The binder covers a patch of β-strands and neighbouring loops on a probable lipoprotein from Flavobacteriaceae. The strands present a mixture of hydrophobic and polar side chains, and the loops are rich in small residues. The binder is an 81-residue helical miniprotein that meets this patch with its second and third helices.

Target sequence: MNRTIKYTSLFIFLLTLLCSCGEKLTLEQQIVKDISSIKRIKDCNNVPKEAKISNVTFGNLNPTPGTNMYVIAVEYDYTVLEKTTHVKNSYVYFKHGESYDFSKVVGGCDK

Starting binder sequence: SAKARRLEELERQYRRLRRRRRRREGAPSLFAGILTPAEEQFLDSLLLAPGGGWWSEDVTEDELEAAARLLRRLRRALAAQ

Predicted complex (target, then binder):
């Protein structure tokens, strides 16, 4: 019984991963992925590699009118060794087809 | 380069608009009501950053086009006032 439950849970988890691989991310989902994974964003915000990111919130998600550009204010926390730091920054994204592509962090650290 | 000349032109236009604009009392940004604070921050970082923004080969064509469109929106809105 317990071994069957363990394999079923692993199988369900793997099926969930397969289903997610072919779907387009929303802008919010793309930002959460990128702040956790893109080295240039982490370096720009002084977020260590080992940090746990939490409490992500977003400002206005609408594009700049007449453009495919999204300049999105984002706030989040990161925690290392029980010390939590708050990050507040804005990120530039461009919509190309059905995807949102990270461009830069506002404030010049990408320069 | 053509990109660098384009950036210099956009910077000149933006600085001119900023000089003509007076910050309104209680407004969150210089161009409140026309640009969001984040959009204004984008233009500031792209066009006004000392030593970095307008010389950078990292500026993309998408960013240049977006900046140009924002500046056109500013010019149109300010001319209508």
């Amino acid at each position: 019984m317990n071994r069957t439950i363990k394999y079923t849970s692993l199988f369900i988890f793997l099926l969930t991963l397969l289903c997610s691989c072919g779907e387009k991310l929303t802008l919010e989902q793309q930002i959460v992925k990128d702040i956790s994974s893109i080295k240039r964003i982490k370096d720009c915000n002084n977020v260590p590699k080992e940090a746990k990111i939490s409490n992500v919130t977003f400002g206005n998600l609408n594009p700049t009118p007449g453009t495919n550009m999204y300049v999105i204010a984002v706030e989040y926390d990161y925690t290392v060794l029980e010390k939590t730091t708050h990050v507040k920054n804005s990120y530039v994204y461009f919509k190309h087809g059905e995807s949102y592509d990270f461009s830069k962090v506002v404030g010049g650290c990408d320069k | 380069s053509a990109k660098a000349r384009r950036l210099e032109e956009l910077e000149r236009q933006y600085r001119r608009l900023r000089r003509r604009r007076r910050r309104r009392e209680g407004a969150p940004s210089l161009f409140a009501g026309i640009l969001t604070p984040a959009e204004e921050q984008f233009l500031d970082s792209l066009l006004l950053a000392p030593g970095g923004g307008w010389w950078s080969e990292d500026v993309t064509e998408d960013e240049l086009e977006a900046a140009a469109r924002l500046l056109r929106r500013l010019r149109r809105a300010l001319a209508a006032q």

Every structure and every effect on binding described here is predicted by computation, and none is measured.

In the starting model, the binder's second helix places A38, Q41 and F42 against the target's M69, V71, V92 and V106, while binder E39 hydrogen-bonds to target T64. On the third helix, D62, E63 and A66 gather around target F94, and R69, L70 and R73 lie along the target loop from T64 to T67. Each candidate alters the binder and is compared with the working design, the best sequence found up to that point.

The first candidate changes E to L at position 63 and underperforms in silico. In the working design, this glutamate rests against target F94 and K104, hydrogen-bonds to S103 and forms a salt bridge with K104. Leucine offers hydrophobic surface but can make neither polar interaction. Their loss is a plausible cause, although the candidate yields no reliable bound model in which to check it.

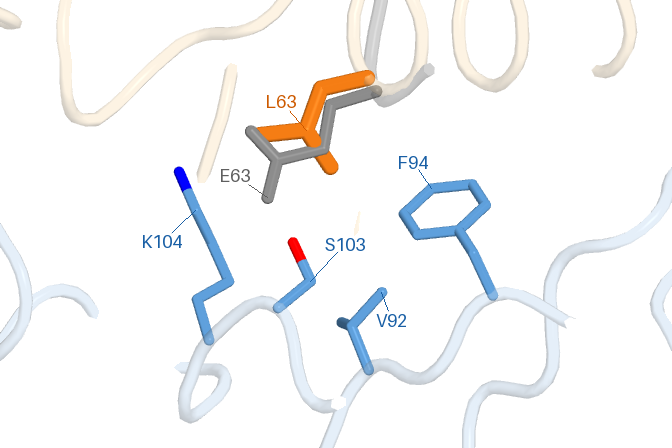
E to L at position 63, overlaid on the earlier pose near target V92, F94, S103 and K104, with the old side chain gray, the new one orange and target residues blue. Only one of the repeated predictions is pictured each time, with dashes for its possible hydrogen bonds; a bond that most other predictions lack is treated as absent in the text.

With E to D at position 63, the candidate underperforms in silico by a wide margin. Aspartate keeps the negative charge but is one methylene shorter, and again the binder cannot be placed with confidence. Charge alone therefore seems insufficient, perhaps because the carboxylate needs glutamate's length to reach target S103 and K104 together.

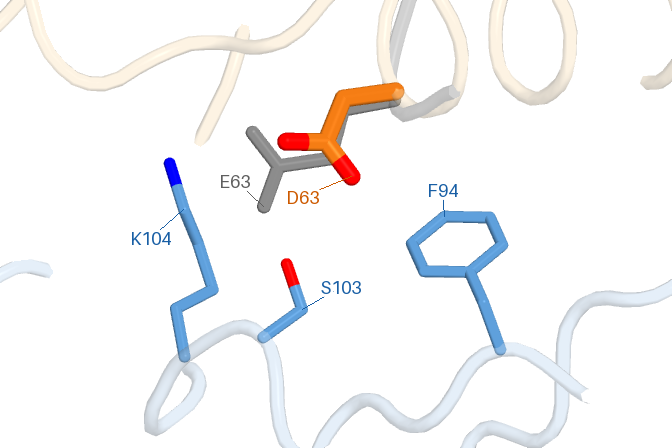
E to D at position 63, overlaid on the earlier pose beside target F94, S103 and K104.

The next candidate combines A to F at position 49, R to L at position 69 and L to H at position 70, and it substantially underperforms in silico. Binder A49 is a loop residue with no lasting hold on the target. Binder R69 touches target T67 and hydrogen-bonds to the backbone of G66, and binder L70 leans on target T64. Both of these anchors on the target loop are replaced, but with no dependable pose the loss cannot be assigned to any single change.

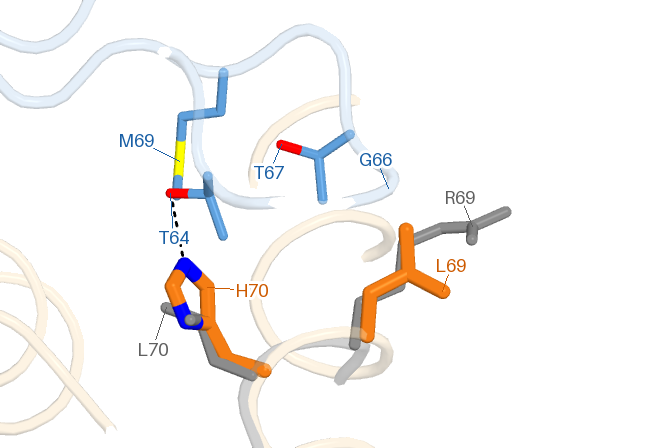
L to H at position 70 and R to L at position 69, with target T64, G66, T67 and M69.

Changing F to D at position 42 gives a candidate that underperforms heavily in silico. The phenylalanine projects from the second helix onto the hydrophobic cluster of target M69, V71 and V92. Aspartate removes the ring and would bring a charge among side chains that cannot compensate for the water it sheds. No trustworthy complex emerges, consistent with this site needing nonpolar bulk.

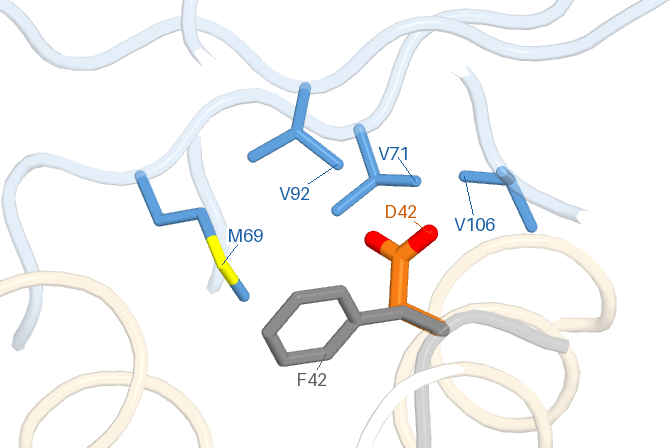
F to D at position 42, overlaid on the earlier pose among target M69, V71, V92 and V106.

A candidate carrying A to I at position 38, D to S at position 62 and L to E at position 70 underperforms severely in silico. Before the changes, binder A38 sits against target V71, D62 touches F94 and hydrogen-bonds to H96, and L70 meets T64. Isoleucine might crowd the first site, serine might miss the histidine, and glutamate puts a charge where a nonpolar contact has been. The binding mode becomes too uncertain to distinguish these possibilities.

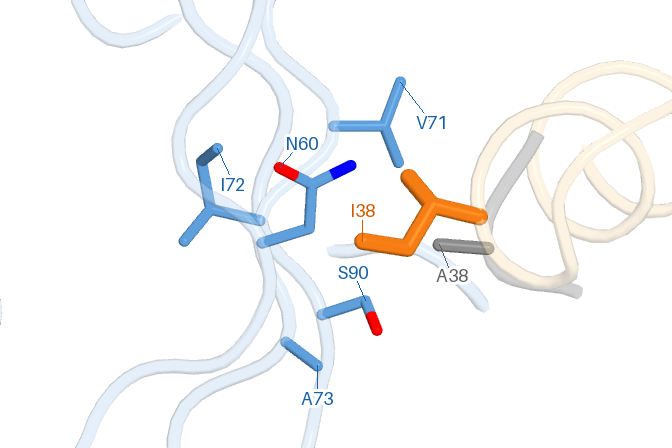
A to I at position 38, overlaid on the earlier pose near target N60, V71, A73 and S90.

When the only change is R to V at position 69, the candidate outperforms the working design in silico and replaces it. Valine keeps the contact with target T67 and gives up arginine's hydrogen bond to the backbone of G66, so that bond is evidently dispensable. A compact side chain may suit the edge of this loop because it has less conformational freedom to lose on binding.

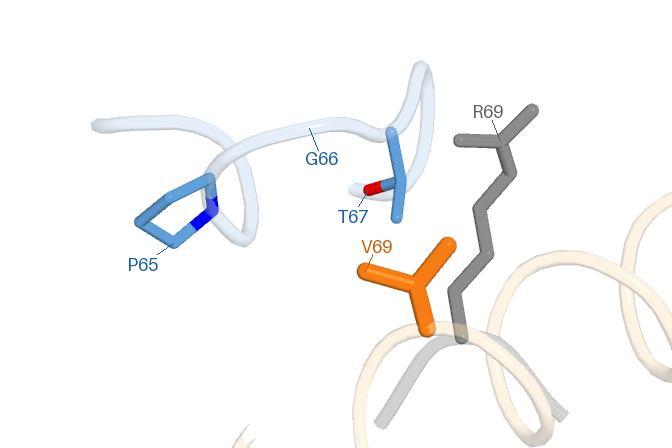
R to V at position 69, beside target P65, G66 and T67.

Together, A to T at position 38, F to W at position 42 and A to K at position 66 make the candidate underperform greatly in silico. The original residues all face hydrophobic parts of the target: A38 meets V71, F42 meets M69 and V92, and A66 meets M69 and F94. Every replacement is larger, and lysine also adds a charge. Overcrowding is a reasonable inference, though the model settles on no credible arrangement and the individual effects remain unknown.

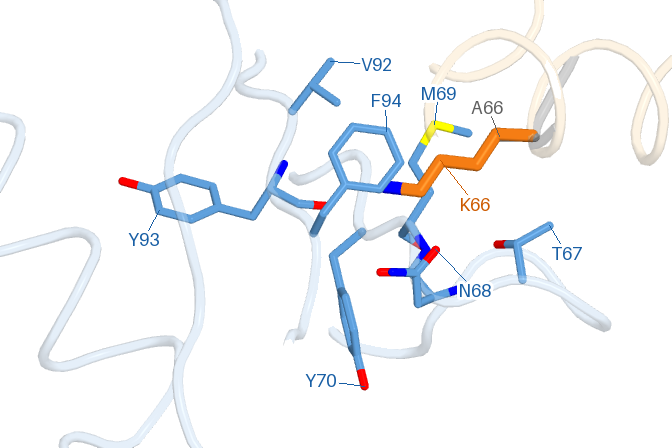
A to K at position 66, overlaid on the earlier pose near target T67, M69, V92 and F94.

The candidate with S to V at position 56 outperforms the working design in silico, and the change is retained. Neither residue at this binder loop position makes a persistent contact with the target. Elsewhere, the backbone of binder D58 gains a hydrogen bond to target K104 and binder E63 settles against the same lysine, while binder Q41 loses contact with target V106. The β-branched valine may act indirectly by favouring a loop shape that fits around K104.

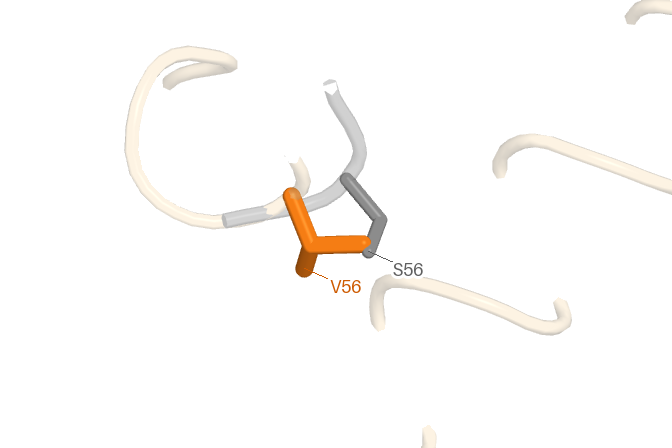
S to V at position 56, with no target residue near enough to be drawn.

Changing S to A at position 45 produces a candidate that outperforms in silico and becomes the working design. The serine, on the second helix, hydrogen-bonds to the backbone of target G107, whereas alanine lies against target V106. Binder Q41 also gains a contact with G107, and binder W54 one with V106. Alanine favours helices and has no hydroxyl to desolvate, which may let this region close more snugly around the target valine.

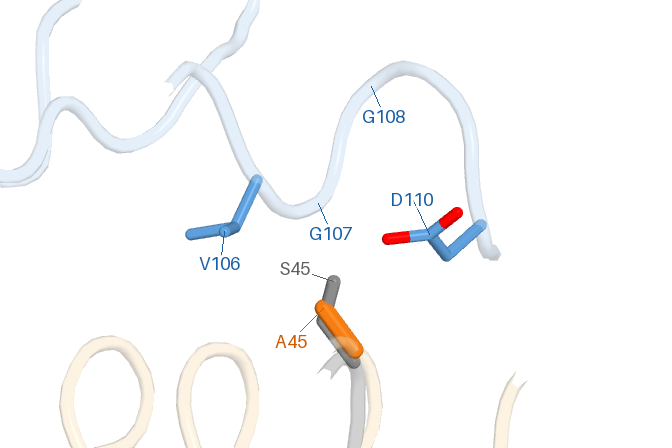
S to A at position 45, with target V106, G107, G108 and D110.

With W to Y at position 54, the candidate performs about as well as the working design in silico, and the change is not adopted. The loop tryptophan spans target K104 and V106, while the smaller tyrosine touches only K104. Either ring can lie along the lysine's aliphatic stem, and the additional reach to V106 appears to add little.

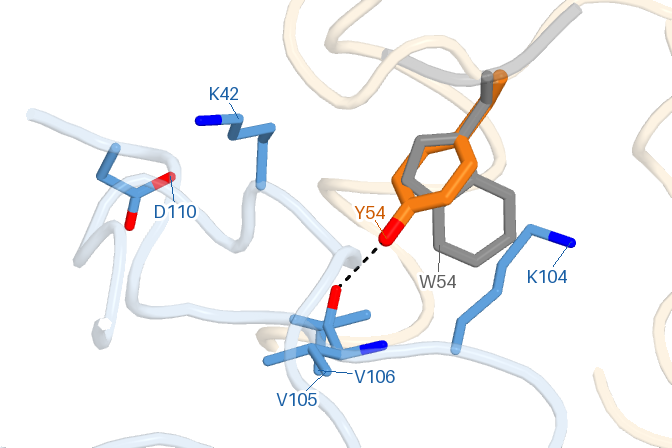
W to Y at position 54, near target K104, V105, V106 and D110.

A change of E to T at position 25 leaves performance in silico essentially unchanged, so the working design stands. This position lies on the first helix, where neither glutamate nor threonine engages the target consistently. Removing the charge has no evident consequence for the interface.

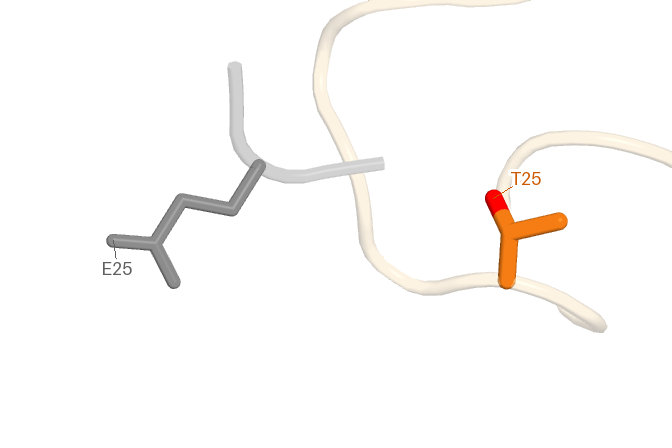
E to T at position 25, with the old binder overlaid on the new pose and no target residue in range.

The candidate with E to N at position 65 roughly matches the working design in silico and is set aside. Although the position belongs to the third helix and adjoins binder A66, neither side chain holds a contact with the target. Belonging to an interface helix does not by itself make a residue important.

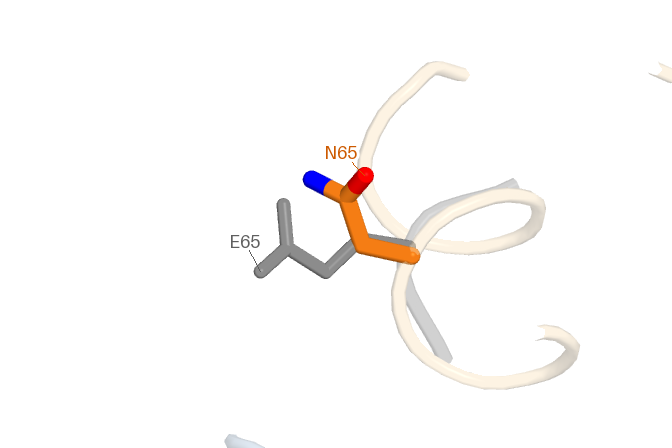
E to N at position 65, with no target residue close enough to appear.

Another candidate combines E to K at position 11, W to Y at position 54 and W to P at position 55, and it outperforms the working design in silico. All three changes are carried forward. Tyrosine again keeps the contact with target K104 and loses that with V106, while binder positions 11 and 55 have no regular contact with the target before or after. Since the tyrosine alone makes little difference, the gain presumably involves the other changes or the combination. Proline could stiffen the loop and lysine alters the charge of the first helix, but the contacts do not explain the result.

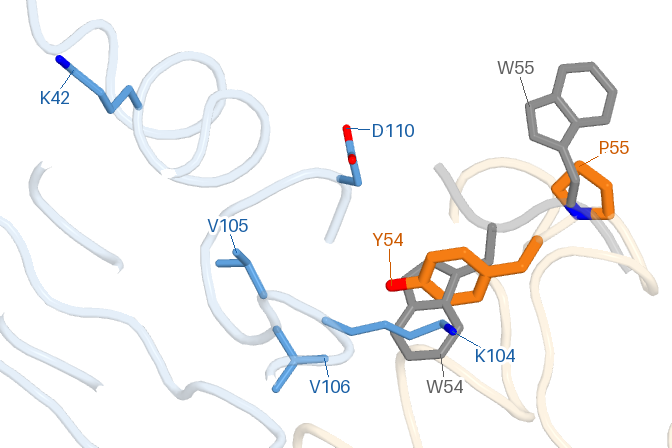
W to Y at position 54 and W to P at position 55, near target K104, V105, V106 and D110.

Changing L to W at position 70 causes the candidate to underperform in silico. Leucine touches target T64, and tryptophan extends that contact to target M69 and V71. The second helix is rearranged at the same time: binder T36, Q41 and F42 gain contacts with target N60, V106 and K104, respectively. However, binder A38 leaves target V71, and Q41 loses both its hydrogen bond to S90 and its contact with G107. The large ring seems to win surface at the expense of the existing fit.

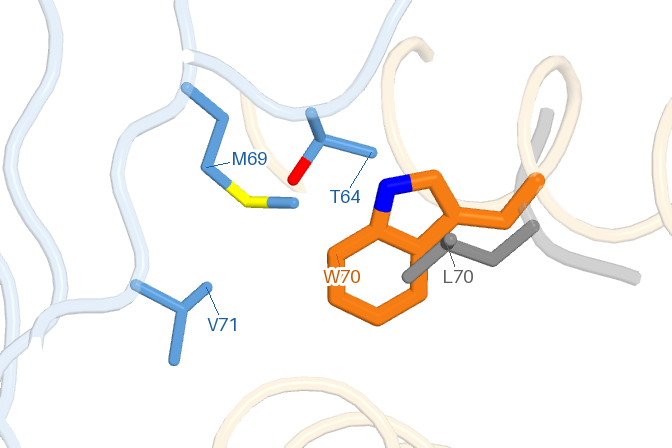
L to W at position 70, with target T64, M69 and V71.

The candidate with L to F at position 70 underperforms in silico, and the deficit is large. Phenylalanine keeps the contact with target T64 and adds target M69, while binder A66 loses touch with target T67. Both aromatic replacements thus reach more of the target yet fare worse, suggesting that a rigid ring fits here less well than leucine. The contacts leave unclear why the smaller ring costs more.

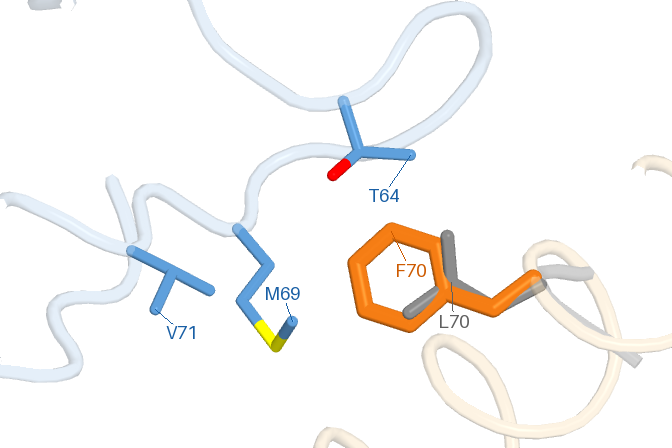
L to F at position 70, with target T64, M69 and V71.

Introduced into the present working design, E to D at position 63 underperforms in silico. A bound model is available this time, and in it aspartate still touches target F94 and forms the salt bridge with K104. It loses the hydrogen bond to S103 and the close fit along the lysine. Binder Y54 gains a hydrogen bond to the backbone of target V105, but the bond from binder D58 to target K104 disappears, as does the contact of binder A66 with target T67. This supports the inference that glutamate's length matters alongside its charge.

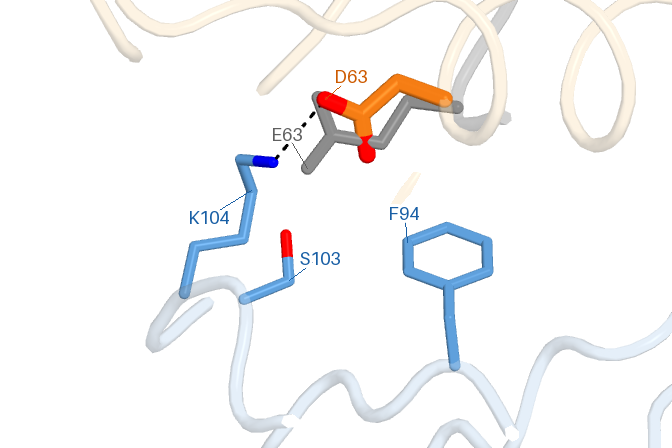
E to D at position 63, with target F94, S103 and K104.

The best design overall carries E to K at position 11, S to A at 45, W to Y at 54, W to P at 55, S to V at 56 and R to V at 69. It outperforms the starting design in silico by a wide margin, and its interface is predicted with confidence.

Final binder sequence: SAKARRLEELKRQYRRLRRRRRRREGAPSLFAGILTPAEEQFLDALLLAPGGGYPVEDVTEDELEAAAVLLRRLRRALAAQ

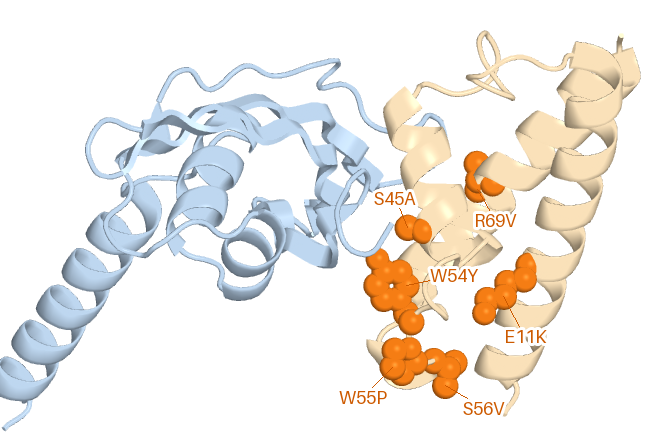
The whole final complex, with the target pale blue, the binder pale orange and the side chains that differ from the start shown as orange spheres.

For this target, the predictions favour a close nonpolar fit bordered by well-placed polar groups. Binder F42 covers target M69 and V92, with alanines at 38, 45 and 66 against target V71, V106 and M69, respectively, although the alanines at 38 and 66 are varied only in combination with other changes. Position 63 needs glutamate, which has both the charge and the reach to engage target S103 and K104 beside F94. An aromatic residue at 54 and the backbone of D58 also meet K104, and the adjoining binder loop does well with valine at 56. Hydrogen bonds from binder E39, Q41 and D62 to target T64, S90 and H96 complete the rim, though their separate contributions are untested.

Along the target loop, the predictions prefer aliphatic side chains, with valine at binder position 69 and leucine at 70. They disfavour aspartate at 42, a shorter or nonpolar residue at 63, aromatic rings at 70, and enlarging positions 38, 42 and 66 together.